# A nanobody against the phosphohistidine phosphatase SixA

A surface that mixes charged groups with small nonpolar patches poses a chemical problem: a binder has to cover the patches without stripping water from charges it cannot pair. Our target, the bacterial phosphohistidine phosphatase SixA, presents such a site, built mostly from loops and helices. Every structure and outcome here is computed, and none is measured in a laboratory.

Target sequence: MRELYLLRHAKSSWDDPALADHDRPLSGRGERAAPLMGRYMAEQGLFPDHVLVSPARRTRRTWKLLASELGQGYSEAEFHDDIYNASADRLLTLLRQVPDDVARVLLVGHNPGLEDLASSLADEDSDADAAARMREKYPTAALACFEVQEQWSALDHGTACLTRFVVPRALEMDAE

Starting nanobody: EVQLVESGGGLVQAGGSLRLSCVASGITLGKKPVAWYRQPPGNERDWVATIDGVETYYADSVKGRFTVSRDNAKNTLYLQMNSLEPEDTATYYCWDLKDEIWGQGTLVTVSS

In silico complex, binder last:
Amino acid sequence: MRELYLLRHAKSSWDDPALADHDRPLSGRGERAAPLMGRYMAEQGLFPDHVLVSPARRTRRTWKLLASELGQGYSEAEFHDDIYNASADRLLTLLRQVPDDVARVLLVGHNPGLEDLASSLADEDSDADAAARMREKYPTAALACFEVQEQWSALDHGTACLTRFVVPRALEMDAE
Amino acid sequence: EVQLVESGGGLVQAGGSLRLSCVASGITLGKKPVAWYRQPPGNERDWVATIDGVETYYADSVKGRFTVSRDNAKNTLYLQMNSLEPEDTATYYCWDLKDEIWGQGTLVTVSS
């Protein structure tokens, strides 16, 4: 059984309007949300074997903060220019190239391509509430988790089972 | 009251040209990253072009044929589409990356 985790970068800062988009840092809210999502993944046993990250500052920082909560020195993400502002089709092409012996993939990317990919992948056996929430809004730092039944090269529309859709606001409310 | 409104779509013969406009109200486009996407009938949204400051980026399928630009005085994003092909048929949307706002779209139909 293969698993795919689709993480949207945490909230970015627009405080410096002169910065190019690729260089925008996380906001304070984003700096808090990323490790919160990492703690959730660790608590639920969601440990990726293969990590694909957009090279944008916000996605790299999201990964760094999240990885610090996973333990084990997750410093070896693959950075792919193709993920930066990619369409769903570009992301799918990248995922199909993952070696078949990889069990758990995390991709850290951007909307609208990420949300479009997630909606396209979800099959009829997906958790109905998770799928409905995901299609309503895919906010920053949200995590979609899929079970992938076939090899990565066969990943396509409707070939993955969405099992979870988790947003940082829901975890903040639970964390008292 | 924040809106993006696309216009300029229509029916055109293959090889023809169209210029799409996206007028923003309630926000200032400025130098912010703004993009054009398109959705062919029955298909997923495809990225077309992005303008970020003065830099422009294009999908391989439209390079050399499409040009994105903006006019900050008019708070308007443009997409000049030349050498149109039937596969360019889609509803075209502008998208503000910062505020994550879509317009309503403008339909482009390219007949053979």

Numbering is sequential along each chain and follows no antibody scheme. Each design mutates the baseline, the best nanobody so far, and is compared with it.

## CDR3 at the target surface

The first design mutates binder Trp95 to Phe, in CDR3, where the tryptophan rests against target Pro112. The Phe95 variant is predicted to bind less strongly, and it has no reliable pose. Proline rings sit well on aromatic faces, so the smaller phenyl ring may offer too little surface.

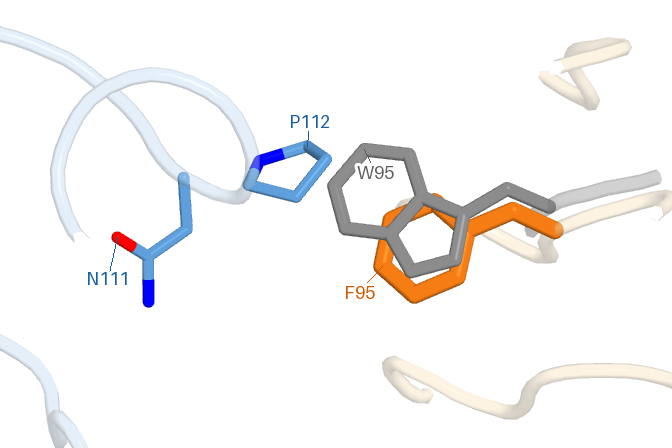
Trp95 to Phe near target Asn111 and Pro112, with the old side chain gray, the new one orange and target residues blue. In every panel, a dashed line is a polar contact in that particular model; the text goes by what most predictions agree on, which may be fewer bonds.

Next comes binder Leu97 to Met. The leucine only grazes target Asp21 and Asn85. Set against the baseline, this variant is a stronger predicted binder, and Met97 is carried forward. The methionine settles against Asp21, plausibly because its longer, unbranched chain reaches where leucine cannot.

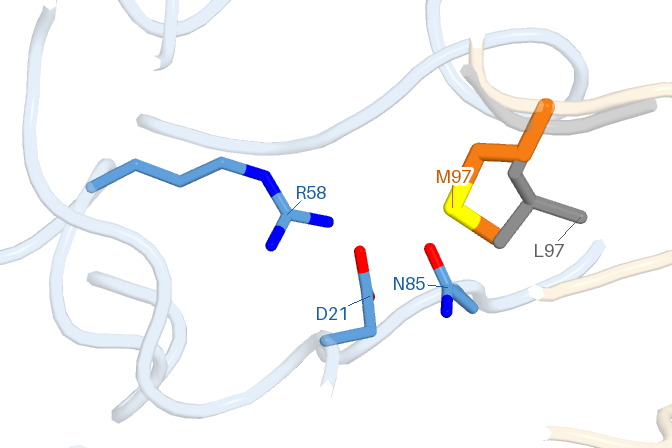
Leu97 to Met near target Asp21, Arg58 and Asn85.

One position along, the mutation is binder Lys98 to Glu. The lysine lies against target Trp14. The binder bearing Glu98 is predicted to underperform the baseline by a wide margin, and its placement is uncertain. Lysine's long hydrocarbon chain and positive tip probably suit the electron-rich indole better than a shorter, negative side chain does.

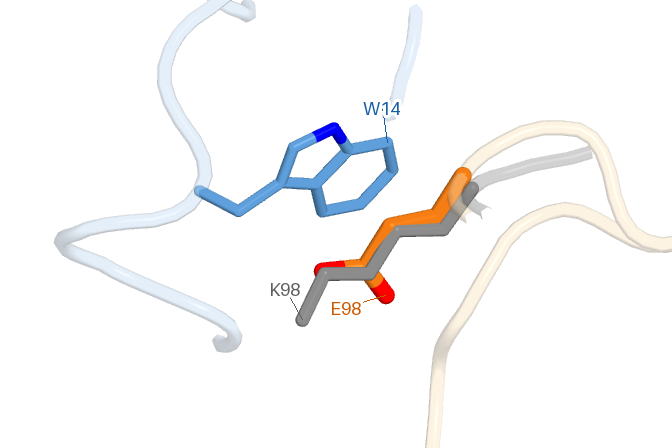
Lys98 to Glu beside target Trp14.

## CDR1 against target Trp14 and Asp21

In CDR1, a design changes binder Pro33 to Tyr. The proline touches both Trp14 and Asp21 of the target. The predicted grip loosens, and no dependable pose emerges. A large aromatic ring may fit poorly where the compact proline sits.

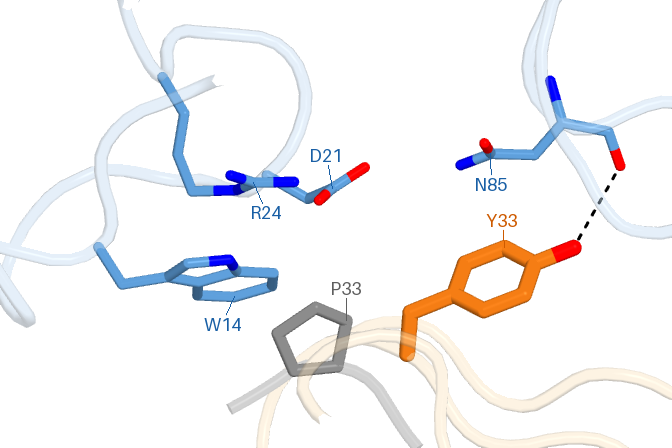
Pro33 to Tyr among target Trp14, Asp21, Arg24 and Asn85.

Binder Pro33 to Ala replaces the same ring with a methyl group. This variant is expected to bind far less strongly. Its contacts cannot be assigned with confidence, but excess bulk cannot be the trouble here. Alanine may lack both proline's packing surface and its restraint on the backbone.

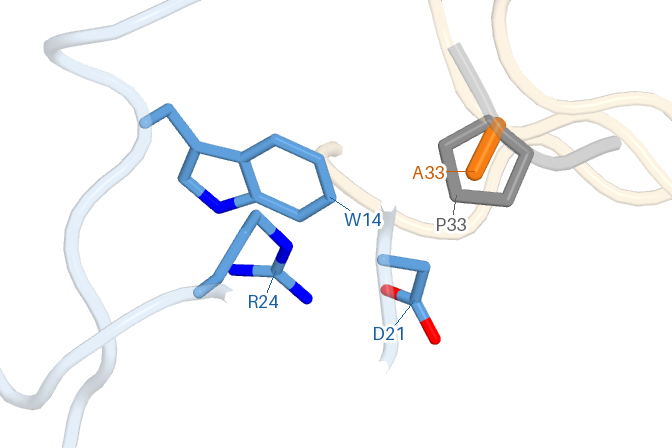
Pro33 to Ala near target Trp14, Asp21 and Arg24.

Binder Pro33 to Thr offers target Trp14 and Asp21 a branched, polar side chain of roughly proline's size. Against the baseline, it is a much weaker predicted binder, with no trustworthy pose. Since larger, smaller and similarly sized replacements all lose, proline's particular shape and rigidity seem to matter.

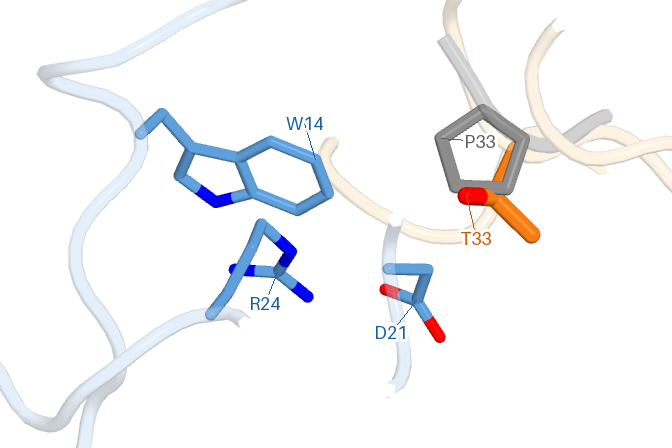
Pro33 to Thr near target Trp14, Asp21 and Arg24.

## The CDR2 edge and the patch around target Trp14

The next mutation is binder Glu55 to Gln, at a CDR2 position with no persistent target contact. The binder bearing Gln55 is computed to outperform the baseline and takes its place. Glutamine makes no lasting contact either, so contacts do not explain the gain. Removing a negative charge might ease long-range repulsion from the target's acidic residues.

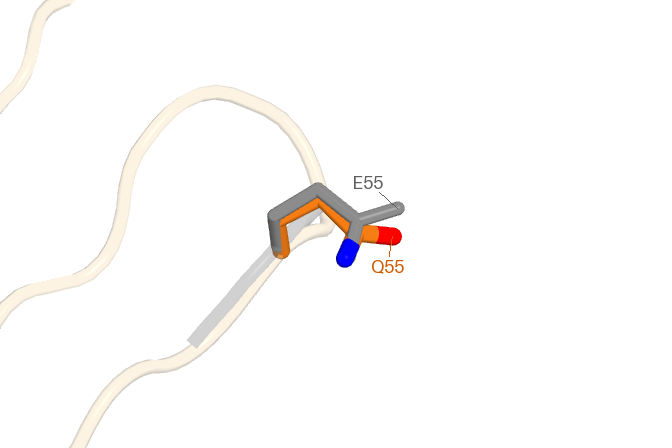
Glu55 to Gln, with no target residue close enough to be drawn.

Binder Lys98 to Glu now returns, again replacing the lysine beside target Trp14, this time with Gln55 present. The modelled grip loosens sharply, and the pose is unresolved. The repeated loss suggests that lysine's advantage here holds whether or not position 55 is charged.

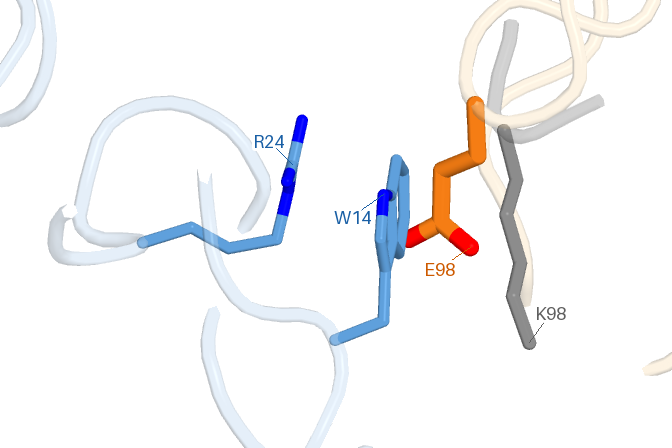
Lys98 to Glu, laid onto the earlier design's pose, near target Trp14 and Arg24.

Binder Pro33 to Ala is also repeated on this baseline, removing the ring that meets target Trp14 and Asp21. The variant is predicted to bind far less strongly. This time the contacts can be read: alanine still touches Asp21 but loses Trp14. That supports the inference that the proline ring is needed to span both.

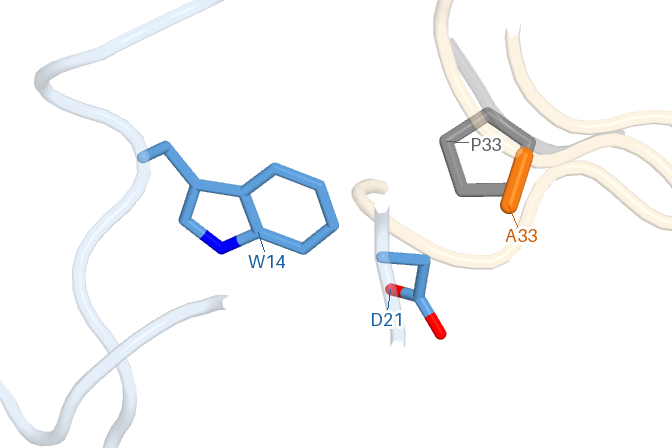
Pro33 to Ala beside target Trp14 and Asp21.

## Carboxylates in CDR2 and CDR3

In CDR2, a design mutates binder Asp52 to Pro. The aspartate lies against target Asp21 and hydrogen-bonds to its backbone. Compared with the baseline, the variant is a far weaker binder in the prediction and cannot be placed reliably. Proline's side chain cannot form hydrogen bonds, which may account for the loss.

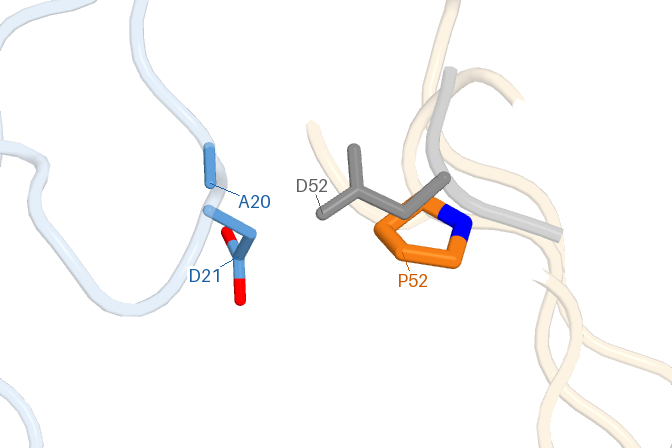
Asp52 to Pro, laid onto the earlier design's pose, near target Ala20 and Asp21.

Binder Asp52 to Val exchanges that same partner of target Asp21 for a branched hydrocarbon. The binder bearing Val52 is expected to fall far short of the baseline, and it has no convincing pose. Valine is close to aspartate in size, so filling the space is probably no substitute for a well-placed hydrogen bond.

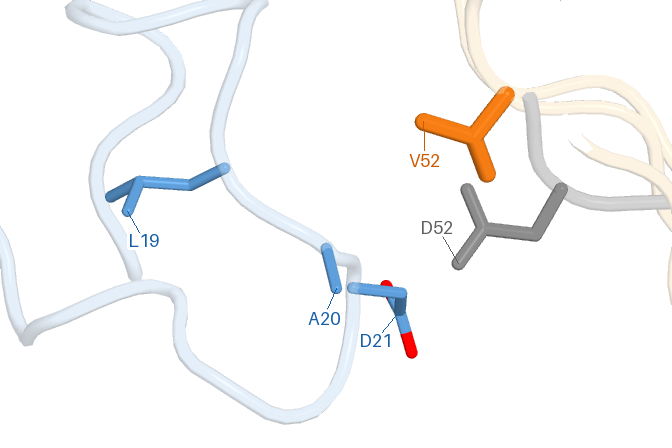
Asp52 to Val near target Leu19, Ala20 and Asp21.

In CDR3, the mutation is binder Glu100 to Ser. The glutamate forms a salt bridge with target Arg8. The predicted grip slackens greatly, leaving the pose in doubt. Serine is short and neutral, so the likely cause is the missing charge pair.

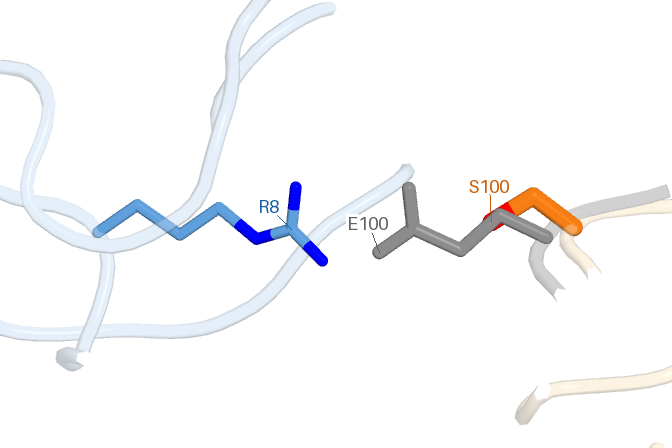
Glu100 to Ser beside target Arg8.

## CDR2 along the target loop

The next design changes binder Gly53 to Pro, where the glycine has no stable contact with the target. The Pro53 variant is predicted to bind far more strongly and becomes the baseline. Proline rests on target Ala18, and contacts appear elsewhere too: binder Lys31 meets target Pro17, binder Val54 meets target Ala20, and binder Trp47 forms a backbone hydrogen bond to target Ser87. Glycine is the most flexible residue and proline the most restricted, so the mutation may hold CDR2 in a shape that matches this nonpolar stretch of loop, seating the whole nanobody better.

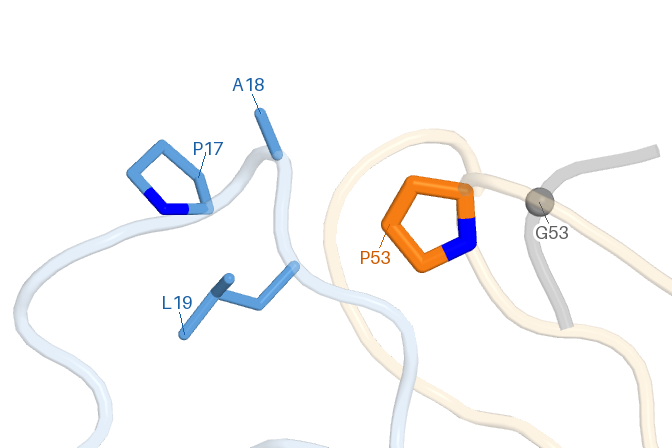
Gly53 to Pro near target Pro17, Ala18 and Leu19.

Beside it comes binder Asp52 to Tyr. The aspartate now touches target Ala20 as well as Asp21, and keeps its hydrogen bond to the Asp21 backbone. Set against the baseline, the variant is a much weaker predicted binder. Tyrosine retains only the packing against Asp21, and the nanobody shifts. Binder Lys31 parts from target Pro17, binder Pro33 from target Asp21, and binder Trp47 from target Asn85. As with proline and valine, losing the hydrogen bond is a likely cause, perhaps compounded here by bulk.

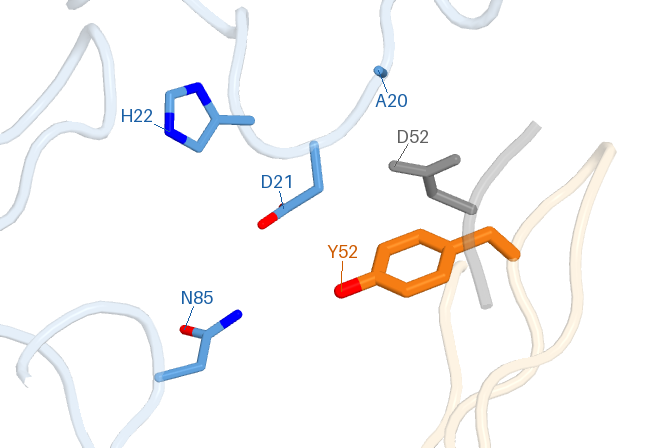
Asp52 to Tyr among target Ala20, Asp21, His22 and Asn85.

Binder Pro53 to Leu replaces the ring that rests on target Ala18. The binder bearing Leu53 is predicted to underperform the baseline, so Pro53 stays. Leucine contacts target Pro17 instead, and the backbone hydrogen bond from binder Trp47 to target Ser87 disappears. That bond is absent with both glycine and leucine, which suggests that proline contributes loop geometry as well as nonpolar surface.

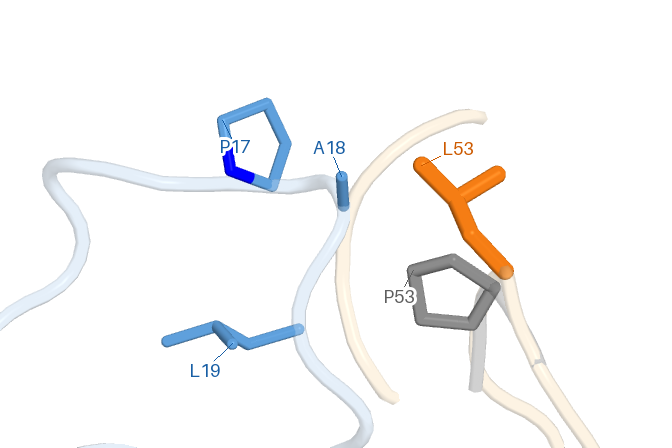
Pro53 to Leu near target Pro17, Ala18 and Leu19.

## The interface as a whole

The best design carries Leu97 to Met, Glu55 to Gln and Gly53 to Pro. It is predicted to bind far more strongly than the starting nanobody, and its interface is modelled with confidence.

Final nanobody: EVQLVESGGGLVQAGGSLRLSCVASGITLGKKPVAWYRQPPGNERDWVATIDPVQTYYADSVKGRFTVSRDNAKNTLYLQMNSLEPEDTATYYCWDMKDEIWGQGTLVTVSS

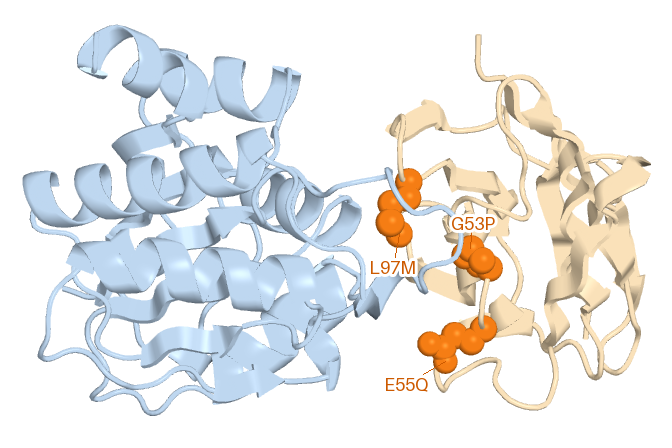
The final complex, with the target pale blue, the binder pale orange and the side chains that differ from the start as orange spheres.

The predictions favor a binder that closely follows the target loop from Trp14 to Asp21. Binder Pro33 and a flexible Met97 each touch both of those residues, the long, positive Lys98 lies on Trp14, and a rigid Pro53 meets target Ala18. Two binder carboxylates appear to anchor this fit: Asp52 at the backbone of target Asp21, and Glu100 at target Arg8. Binder position 95 favors tryptophan's broad ring against target Pro112, which binder Tyr37 and Trp102 also touch. The framework adds polar contacts, such as a salt bridge from binder Arg45 to target Asp116, though no design tests the framework positions.

The predictions argue against replacing either proline, shrinking the ring at 95, reversing the charge at 98, or giving up the carboxylates at 52 and 100. They favor acidic side chains where the target supplies a specific partner, and neutral glutamine over glutamate at binder position 55, where it supplies none.